# Design review: a nanobody against a DUF6171 family protein

The target is a DUF6171 family protein from Eubacteriales.

Target sequence: MKYICKRCMVFQEDEAELLPKIQSYIDTLDNSIKVHETIYQERLQHCENCSDLINGICKHCGCFVLVRAIKRKLHCPHPKLPKW

Starting nanobody, numbered sequentially along the chain: QVQLVESGGGSVQAGGSLRLSCAASGQTDGTEMYGWFRQAPGKEREGVAALVVITGKTYYADSVKGRFTVSLDNAKNTVYLQMNSLKPEDTALYYCAASDSQTSKYLRPSEYDYWGQGTQVTVSA

Predicted structure:
Amino acid sequence: MKYICKRCMVFQEDEAELLPKIQSYIDTLDNSIKVHETIYQERLQHCENCSDLINGICKHCGCFVLVRAIKRKLHCPHPKLPKW
Amino acid sequence: QVQLVESGGGSVQAGGSLRLSCAASGQTDGTEMYGWFRQAPGKEREGVAALVVITGKTYYADSVKGRFTVSLDNAKNTVYLQMNSLKPEDTALYYCAASDSQTSKYLRPSEYDYWGQGTQVTVSA
């Protein structure tokens, strides 16, 4: 398995239990809401390389990229140069 | 598409309590944030309380901190606003709102995708 965005999973110290909560939320989502795993990993790879990603959160939306990137209807929140 | 229906509004004397409910239906599994807003006559709609679904964290306007509590019953897809120590200044039409994406601007109306019709809260002196 080639790429899971490591920076996407690094949160603030006081949120150490956040990854299980995010995974639980994602697991309950209907598959029609989610992109295919290949697309998900491609989106996250863009976030891995993005300077606007801090503590698992994109500064442009204030959202967890692990959650935003799996949603079919959502796009990179960069206002001018969306990466995905 | 998410539909939101508020209930629980009414009239109460200052110092009293009310509990508002917001029943969410439709495709609610994609919801990331719920918010309560209010609008008094002649004023702009203002954020009151917000809840982030994934973290359970809550945020409040300074004017209601310590008096109001927002909570979510995921099993019922119902959001609550417990309002204690009510003041005449809390009189307003209260709206429930939901968003399919989390934001750091928790109390800004522009960040919410779906809105209820509102329920009236009247607090008499």

All structures are computed, and each outcome comes from comparing predicted interfaces rather than from measurement.

1. Thr31Tyr/Lys57Arg changes binder Thr31, whose backbone hydrogen-bonds to target Tyr25, and binder Lys57, which forms a salt bridge with target Glu15. With both installed, the nanobody is predicted to be an inferior binder, so the starting design remains the running best. Both interactions survive, leaving the decline unexplained.

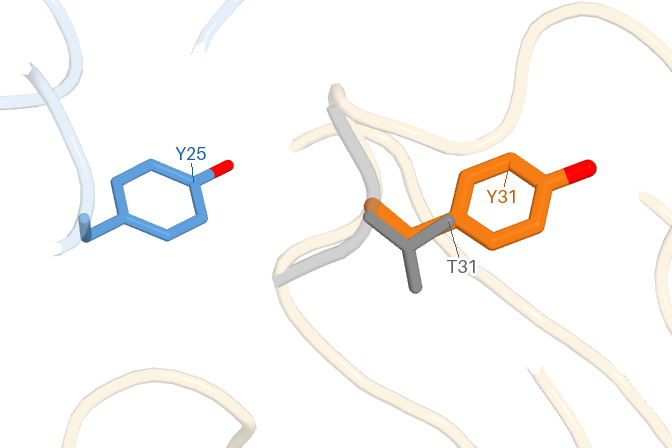
Thr31Tyr beside target Tyr25, with the old side chain gray, the new one orange and the target blue. In every panel, a dashed line is a polar contact in that particular model; the text follows the consensus of the predictions, so the two can differ.

2. Thr55Tyr/Lys57His alters two CDR2 residues, which respectively rest against target Phe64 and pair with target Glu15. This design is flagged as probably far looser than the running best in prediction. No reliable binding mode emerges. Tyrosine may crowd the site, and mostly neutral histidine is a poor salt-bridge partner.

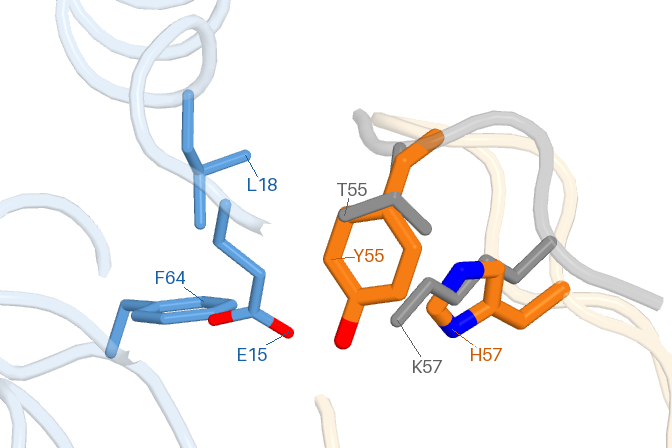
Thr55Tyr/Lys57His with target Glu15, Leu18 and Phe64.

3. Gly30Pro/Ser101Glu replaces a glycine whose backbone hydrogen-bonds to target Tyr25 and Lys71, and a serine that grazes target Arg68 and Leu74. Under these substitutions, predicted binding is far worse. The glutamate pairs with target Arg68 and meets Leu74, while proline lies against target Tyr25 and Leu29. However, the bonds from binder positions 30 and 29 to target Lys71 and Asp30 disappear, suggesting a distorted CDR1.

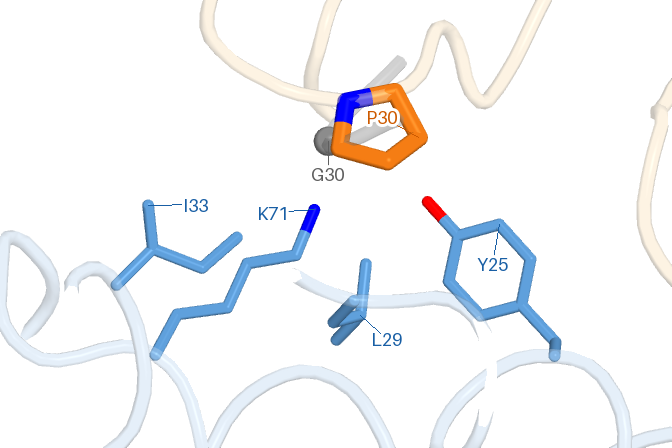
Gly30Pro with target Tyr25, Leu29, Ile33 and Lys71.

4. Thr31Ile/Thr103Glu changes the threonine bonded to target Tyr25 and another that brushes target Cys61 and Gly62. Computed binding is essentially unaltered, and neither substitution is kept. Isoleucine retains the backbone bond, and glutamate gains a salt bridge to target Arg68. Binder Gln102 trades packing against target Phe64 for a bond to Gly62, possibly offsetting that gain.

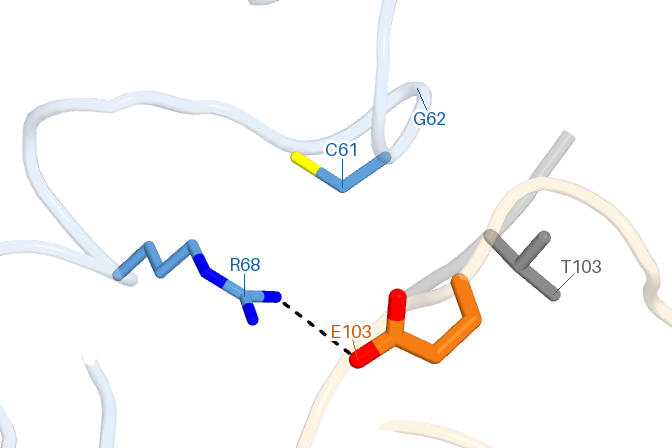
Thr103Glu with target Cys61, Gly62 and Arg68.

5. Gln102Tyr/Ser104Gly changes CDR3, where glutamine lies against target Phe64 and serine shares a backbone hydrogen bond with target Cys61. The predicted verdict is strongly destabilizing for binding. The nanobody cannot be placed with confidence, perhaps because the ring fits poorly or glycine loosens the loop.

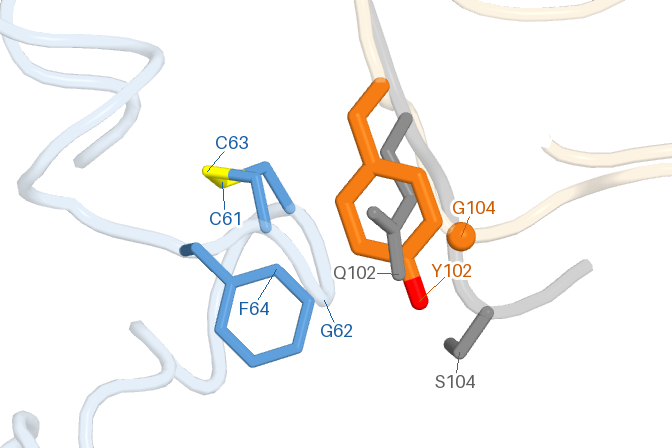
Gln102Tyr/Ser104Gly with target Cys61 through Phe64.

6. Glu32Tyr removes the binder carboxylate that pairs with target Lys71. With tyrosine installed, the nanobody is expected to be a far inferior binder. No dependable complex is found. Since this substitution stands alone, it suggests that the salt bridge is important, although the ring's bulk could also be responsible.

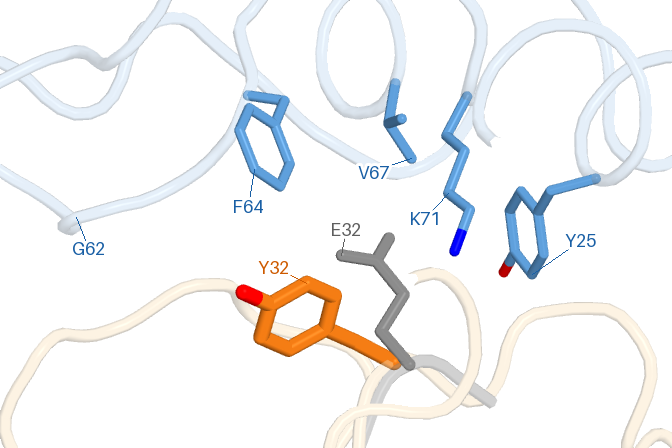
Glu32Tyr laid onto the earlier design's pose, with target Tyr25, Phe64, Val67 and Lys71.

7. Gly30Tyr adds a large side chain where the binder's backbone bonds to target Tyr25 and Lys71. The prediction flags it as probably much looser than the running best. Tyrosine reaches target Ile33, Lys71 and Lys73, but both backbone bonds vanish, as does the bond from binder Asp100 to target Lys71. Binder Asp29 also approaches the like-charged target Asp30. Making room for the ring apparently displaces the loop.

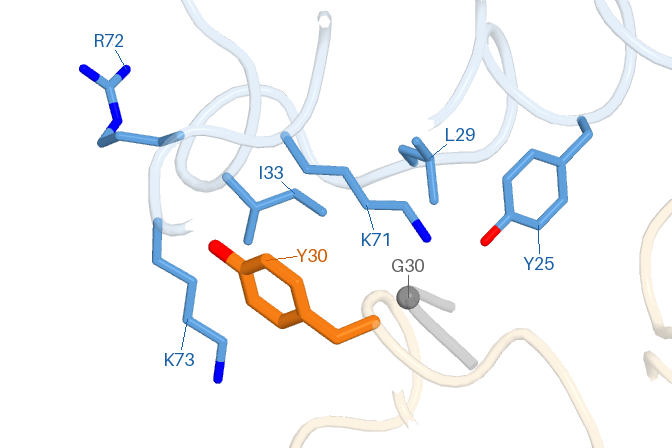
Gly30Tyr with target Tyr25, Ile33, Lys71 and Lys73.

8. Ile54Ser/Ser101Asp replaces an isoleucine nestled among target Lys21, Ile22, Tyr25 and Val67, and the serine near target Arg68 and Leu74. Under this pair, modelled binding is far worse. No credible pose remains. Losing a hydrophobic anchor is a likely cause, though the aspartate may contribute.

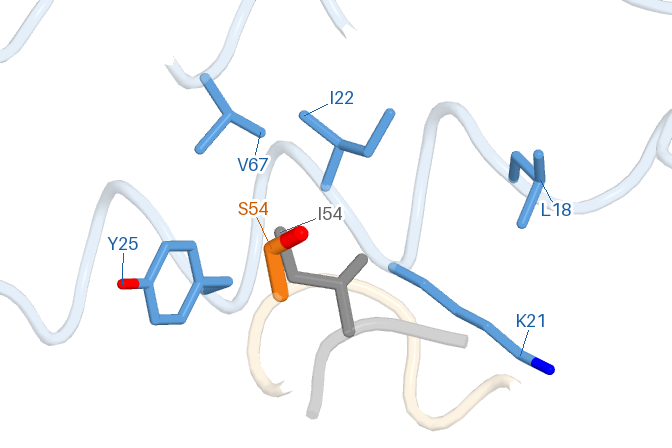
Ile54Ser with target Leu18, Lys21, Ile22, Tyr25 and Val67.

9. Gln27Leu/Thr31Tyr changes a glutamine touching target Ile33 and the threonine bonded to target Tyr25. Computed binding is weaker. Leucine finds no stable contact, and binder Asp29 exchanges its bond to target Asp30 for a salt bridge with target Lys73. Both designs containing Thr31Tyr decline despite keeping its backbone bond, which casts suspicion on it without isolating it.

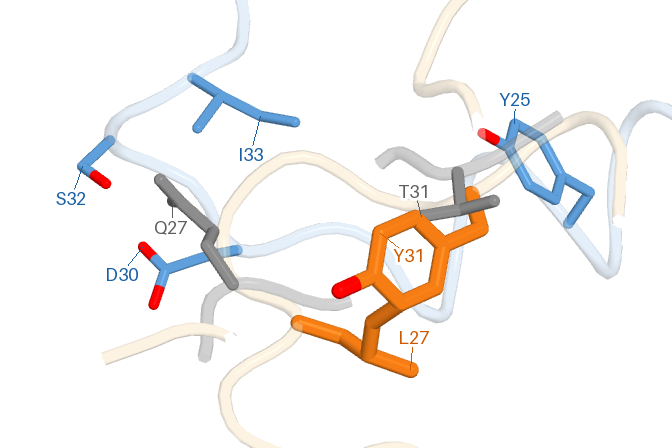
Gln27Leu/Thr31Tyr with target Tyr25, Asp30, Ser32 and Ile33.

10. Gln27Leu/Asp29Ser changes the same glutamine beside target Ile33, plus an aspartate that touches target Leu29 and bonds to the backbone of target Asp30. The predicted verdict is stabilizing for binding, and this design becomes the running best. Leucine contacts target Asp30 and Ile33, serine preserves the hydrogen bond, and binder Gln102 gains one to target Gly62. Removing a negative charge near target Asp30 may help the leucine settle, but the credit belongs to the pair.

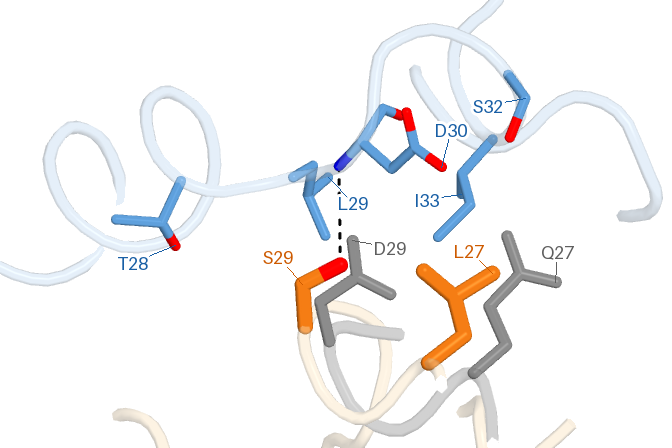
Gln27Leu/Asp29Ser with target Leu29, Asp30 and Ile33.

11. Gln102Met/Ser104Arg replaces residues bonded to the backbones of target Gly62 and Cys61, respectively. With both installed, the nanobody is predicted to be a roughly equivalent binder, and neither is kept. Methionine contacts target Cys63 and Phe64, while arginine keeps the bond to target Cys61, adds one to Lys59 and touches Gly62. The contacts do not explain why these additions bring no benefit.

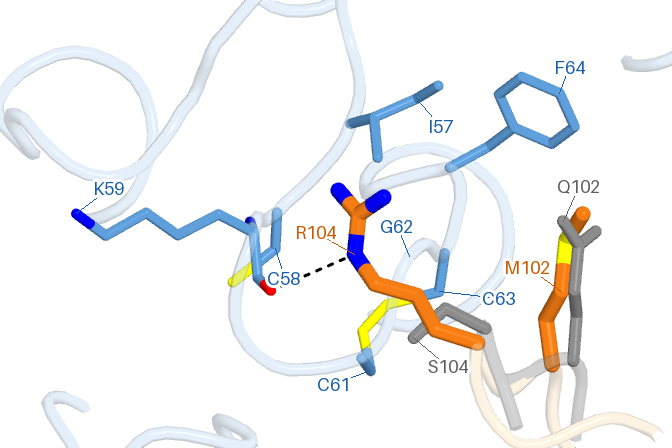
Gln102Met/Ser104Arg with target Lys59 and Cys61 through Phe64.

12. Gly30Leu/Ser104Tyr enlarges two residues that bond through their backbones, the first to target Tyr25 and Lys71, the second to target Cys61. This design is flagged in prediction as probably far looser than the running best. Those bonds persist, and both side chains add packing, but binder Leu27 and Ser29 lose hold of target Asp30. Bulk at position 30 may again be shifting CDR1.

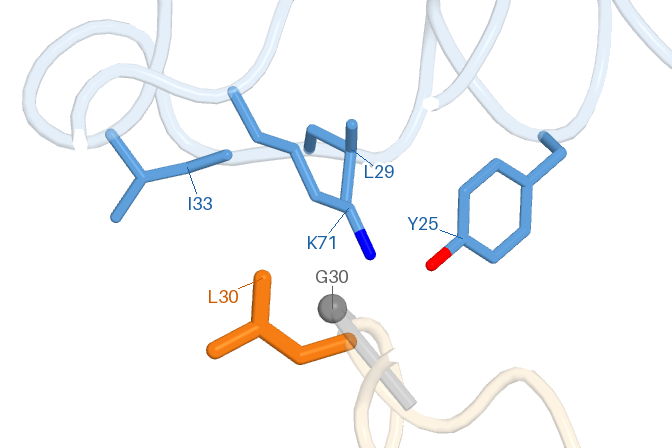
Gly30Leu with target Tyr25, Leu29, Ile33 and Lys71.

13. Gln102Tyr alone replaces the glutamine bonded to target Gly62. Under this substitution, predicted binding is worse. Tyrosine lies against target Gly62 and Cys63 without engaging Phe64, and binder Leu27 loses contact with target Asp30. The ring's packing seems too poor to repay the lost hydrogen bond.

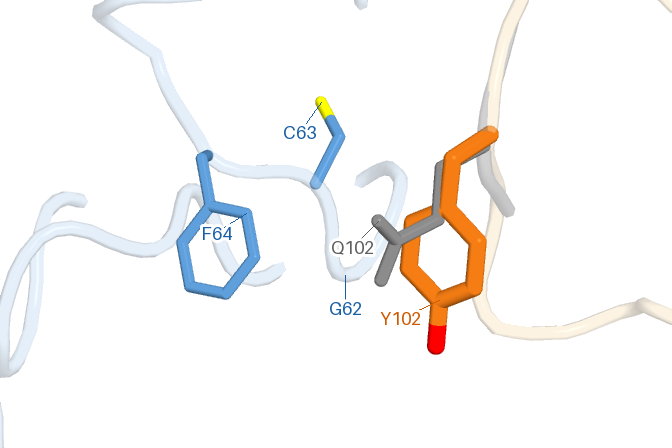
Gln102Tyr with target Gly62, Cys63 and Phe64.

14. Tyr114Phe removes a hydroxyl from a CDR3 residue with no persistent target contact. Computed binding is about the same, and tyrosine stays. Phenylalanine makes no lasting contact either, so this position probably contributes little to the interface.

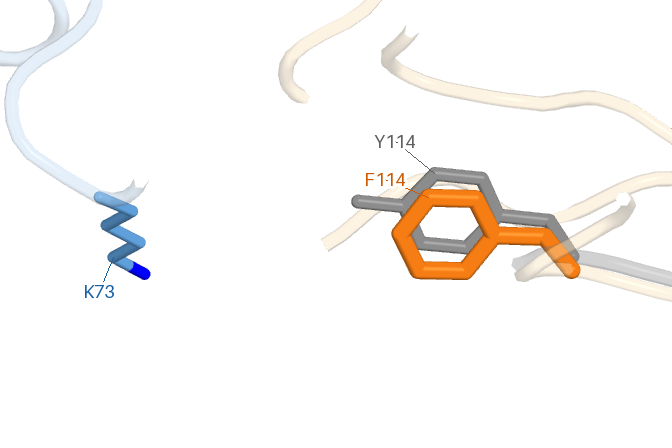
Tyr114Phe with target Lys73.

15. Ser29Gly/Ile54Gly strips away the side chain bonded to target Asp30 and the one seated among target Lys21, Ile22, Tyr25 and Val67. The computed verdict is strongly destabilizing for binding. The complex has no trustworthy pose. As in design 8, this fits an anchoring role for binder Ile54, although neither design tests it alone.

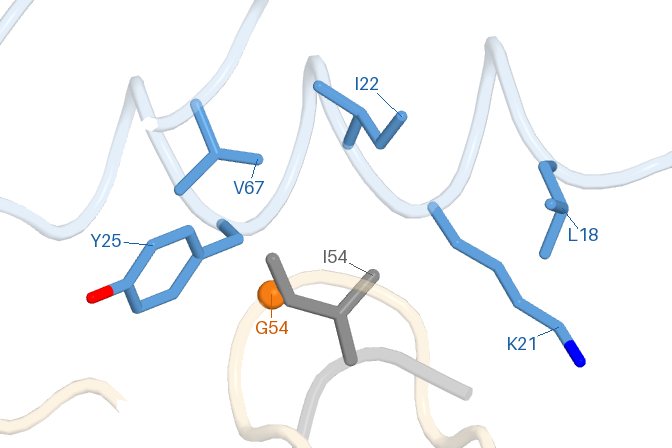
Ile54Gly with target Leu18, Lys21, Ile22, Tyr25 and Val67.

16. Asp100Glu lengthens an acidic residue whose backbone bonds to target Lys71. With glutamate installed, the nanobody is expected to be a comparable binder, and aspartate stays. The bond and the charge both remain, which probably explains the tolerance.

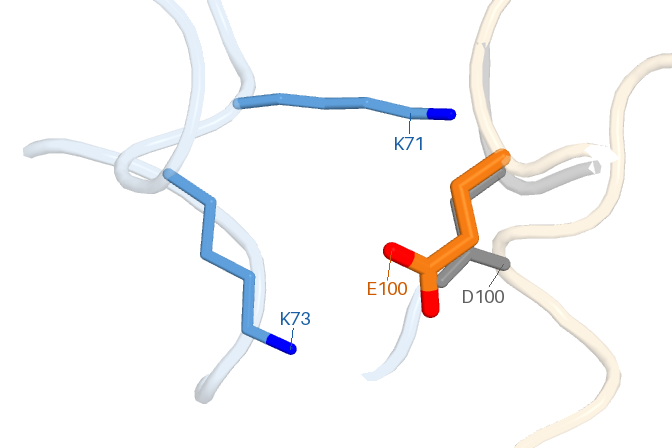
Asp100Glu with target Lys71 and Lys73.

17. Gln102Leu exchanges the amide bonded to target Gly62 for a branched hydrocarbon. The prediction flags it as probably tighter than the running best, which it replaces. Leucine sits against target Cys63 and Phe64, plausibly burying enough nonpolar surface to outweigh the lost bond. Methionine reaches the same residues in design 11 without a gain, perhaps because it is more flexible or because Ser104Arg masks a benefit.

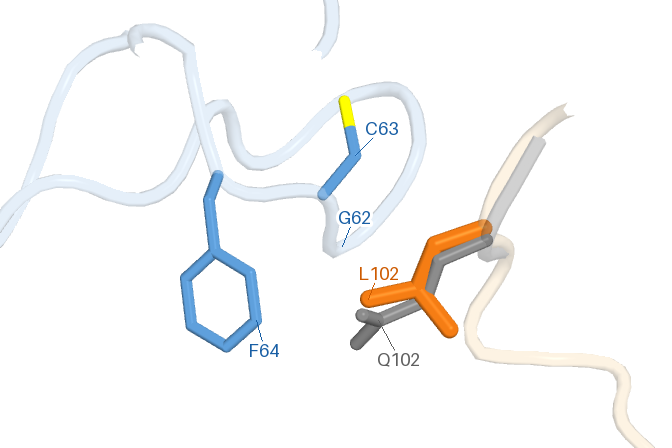
Gln102Leu with target Gly62, Cys63 and Phe64.

18. Gly30Tyr/Ser101Phe replaces the glycine bonded to target Tyr25 and Lys71 and a serine now resting against target Leu74. Under these substitutions, modelled binding is far worse, and the running best stands. No convincing pose is found. Gly30Tyr is already very damaging alone in design 7, so the phenylalanine's effect remains unknown.

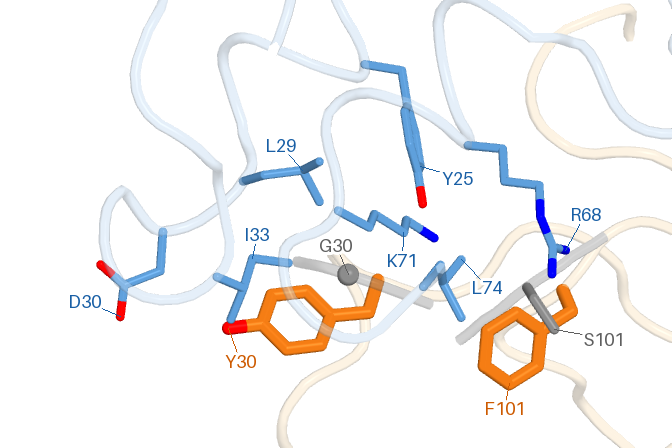
Gly30Tyr/Ser101Phe with target Tyr25, Arg68, Lys71 and Leu74.

The best design overall carries Gln27Leu/Asp29Ser/Gln102Leu. Its interface is modelled with confidence, and its predicted binding is far better than that of the starting nanobody.

Final sequence: QVQLVESGGGSVQAGGSLRLSCAASGLTSGTEMYGWFRQAPGKEREGVAALVVITGKTYYADSVKGRFTVSLDNAKNTVYLQMNSLKPEDTALYYCAASDSLTSKYLRPSEYDYWGQGTQVTVSA

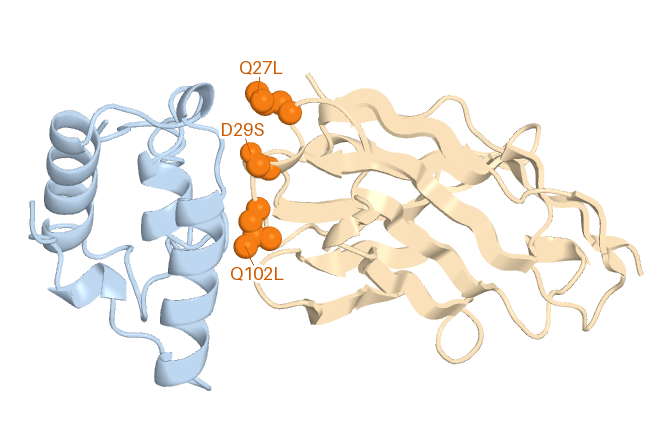
The final complex, with the target pale blue, the binder pale orange and the Gln27Leu/Asp29Ser/Gln102Leu side chains as orange spheres.

The predictions favor a CDR1 whose backbone lies close against the target. Binder Gly30 bonds to target Tyr25 and Lys71, Thr31 adds a backbone bond to the same tyrosine, and acidic Glu32 pairs with the same lysine. Nearby, nonpolar Leu27 and small, neutral Ser29 on the binder are favored together against target Asp30 and Ile33.

Elsewhere, they favor medium-sized aliphatic side chains on nonpolar surface. Binder Ile54 sits among target Lys21, Ile22, Tyr25, Phe64 and Val67, and binder Leu102 covers target Cys63 and Phe64, with binder Thr55 touching the same ring. Binder position 100 accepts either acid, and in the final design its aspartate pairs with target Lys73. Serines at binder positions 101 and 104 suffice to touch target Leu74 and bond to target Cys61.

The predictions most clearly disfavor tyrosine at binder positions 30, 32 and 102. Paired substitutions also argue, less directly, against other replacements of Gly30, shrinking Ile54, and introducing Thr31Tyr or Thr55Tyr/Lys57His. Added contacts bring no predicted gain in any design that gives up CDR1's hydrogen bonds.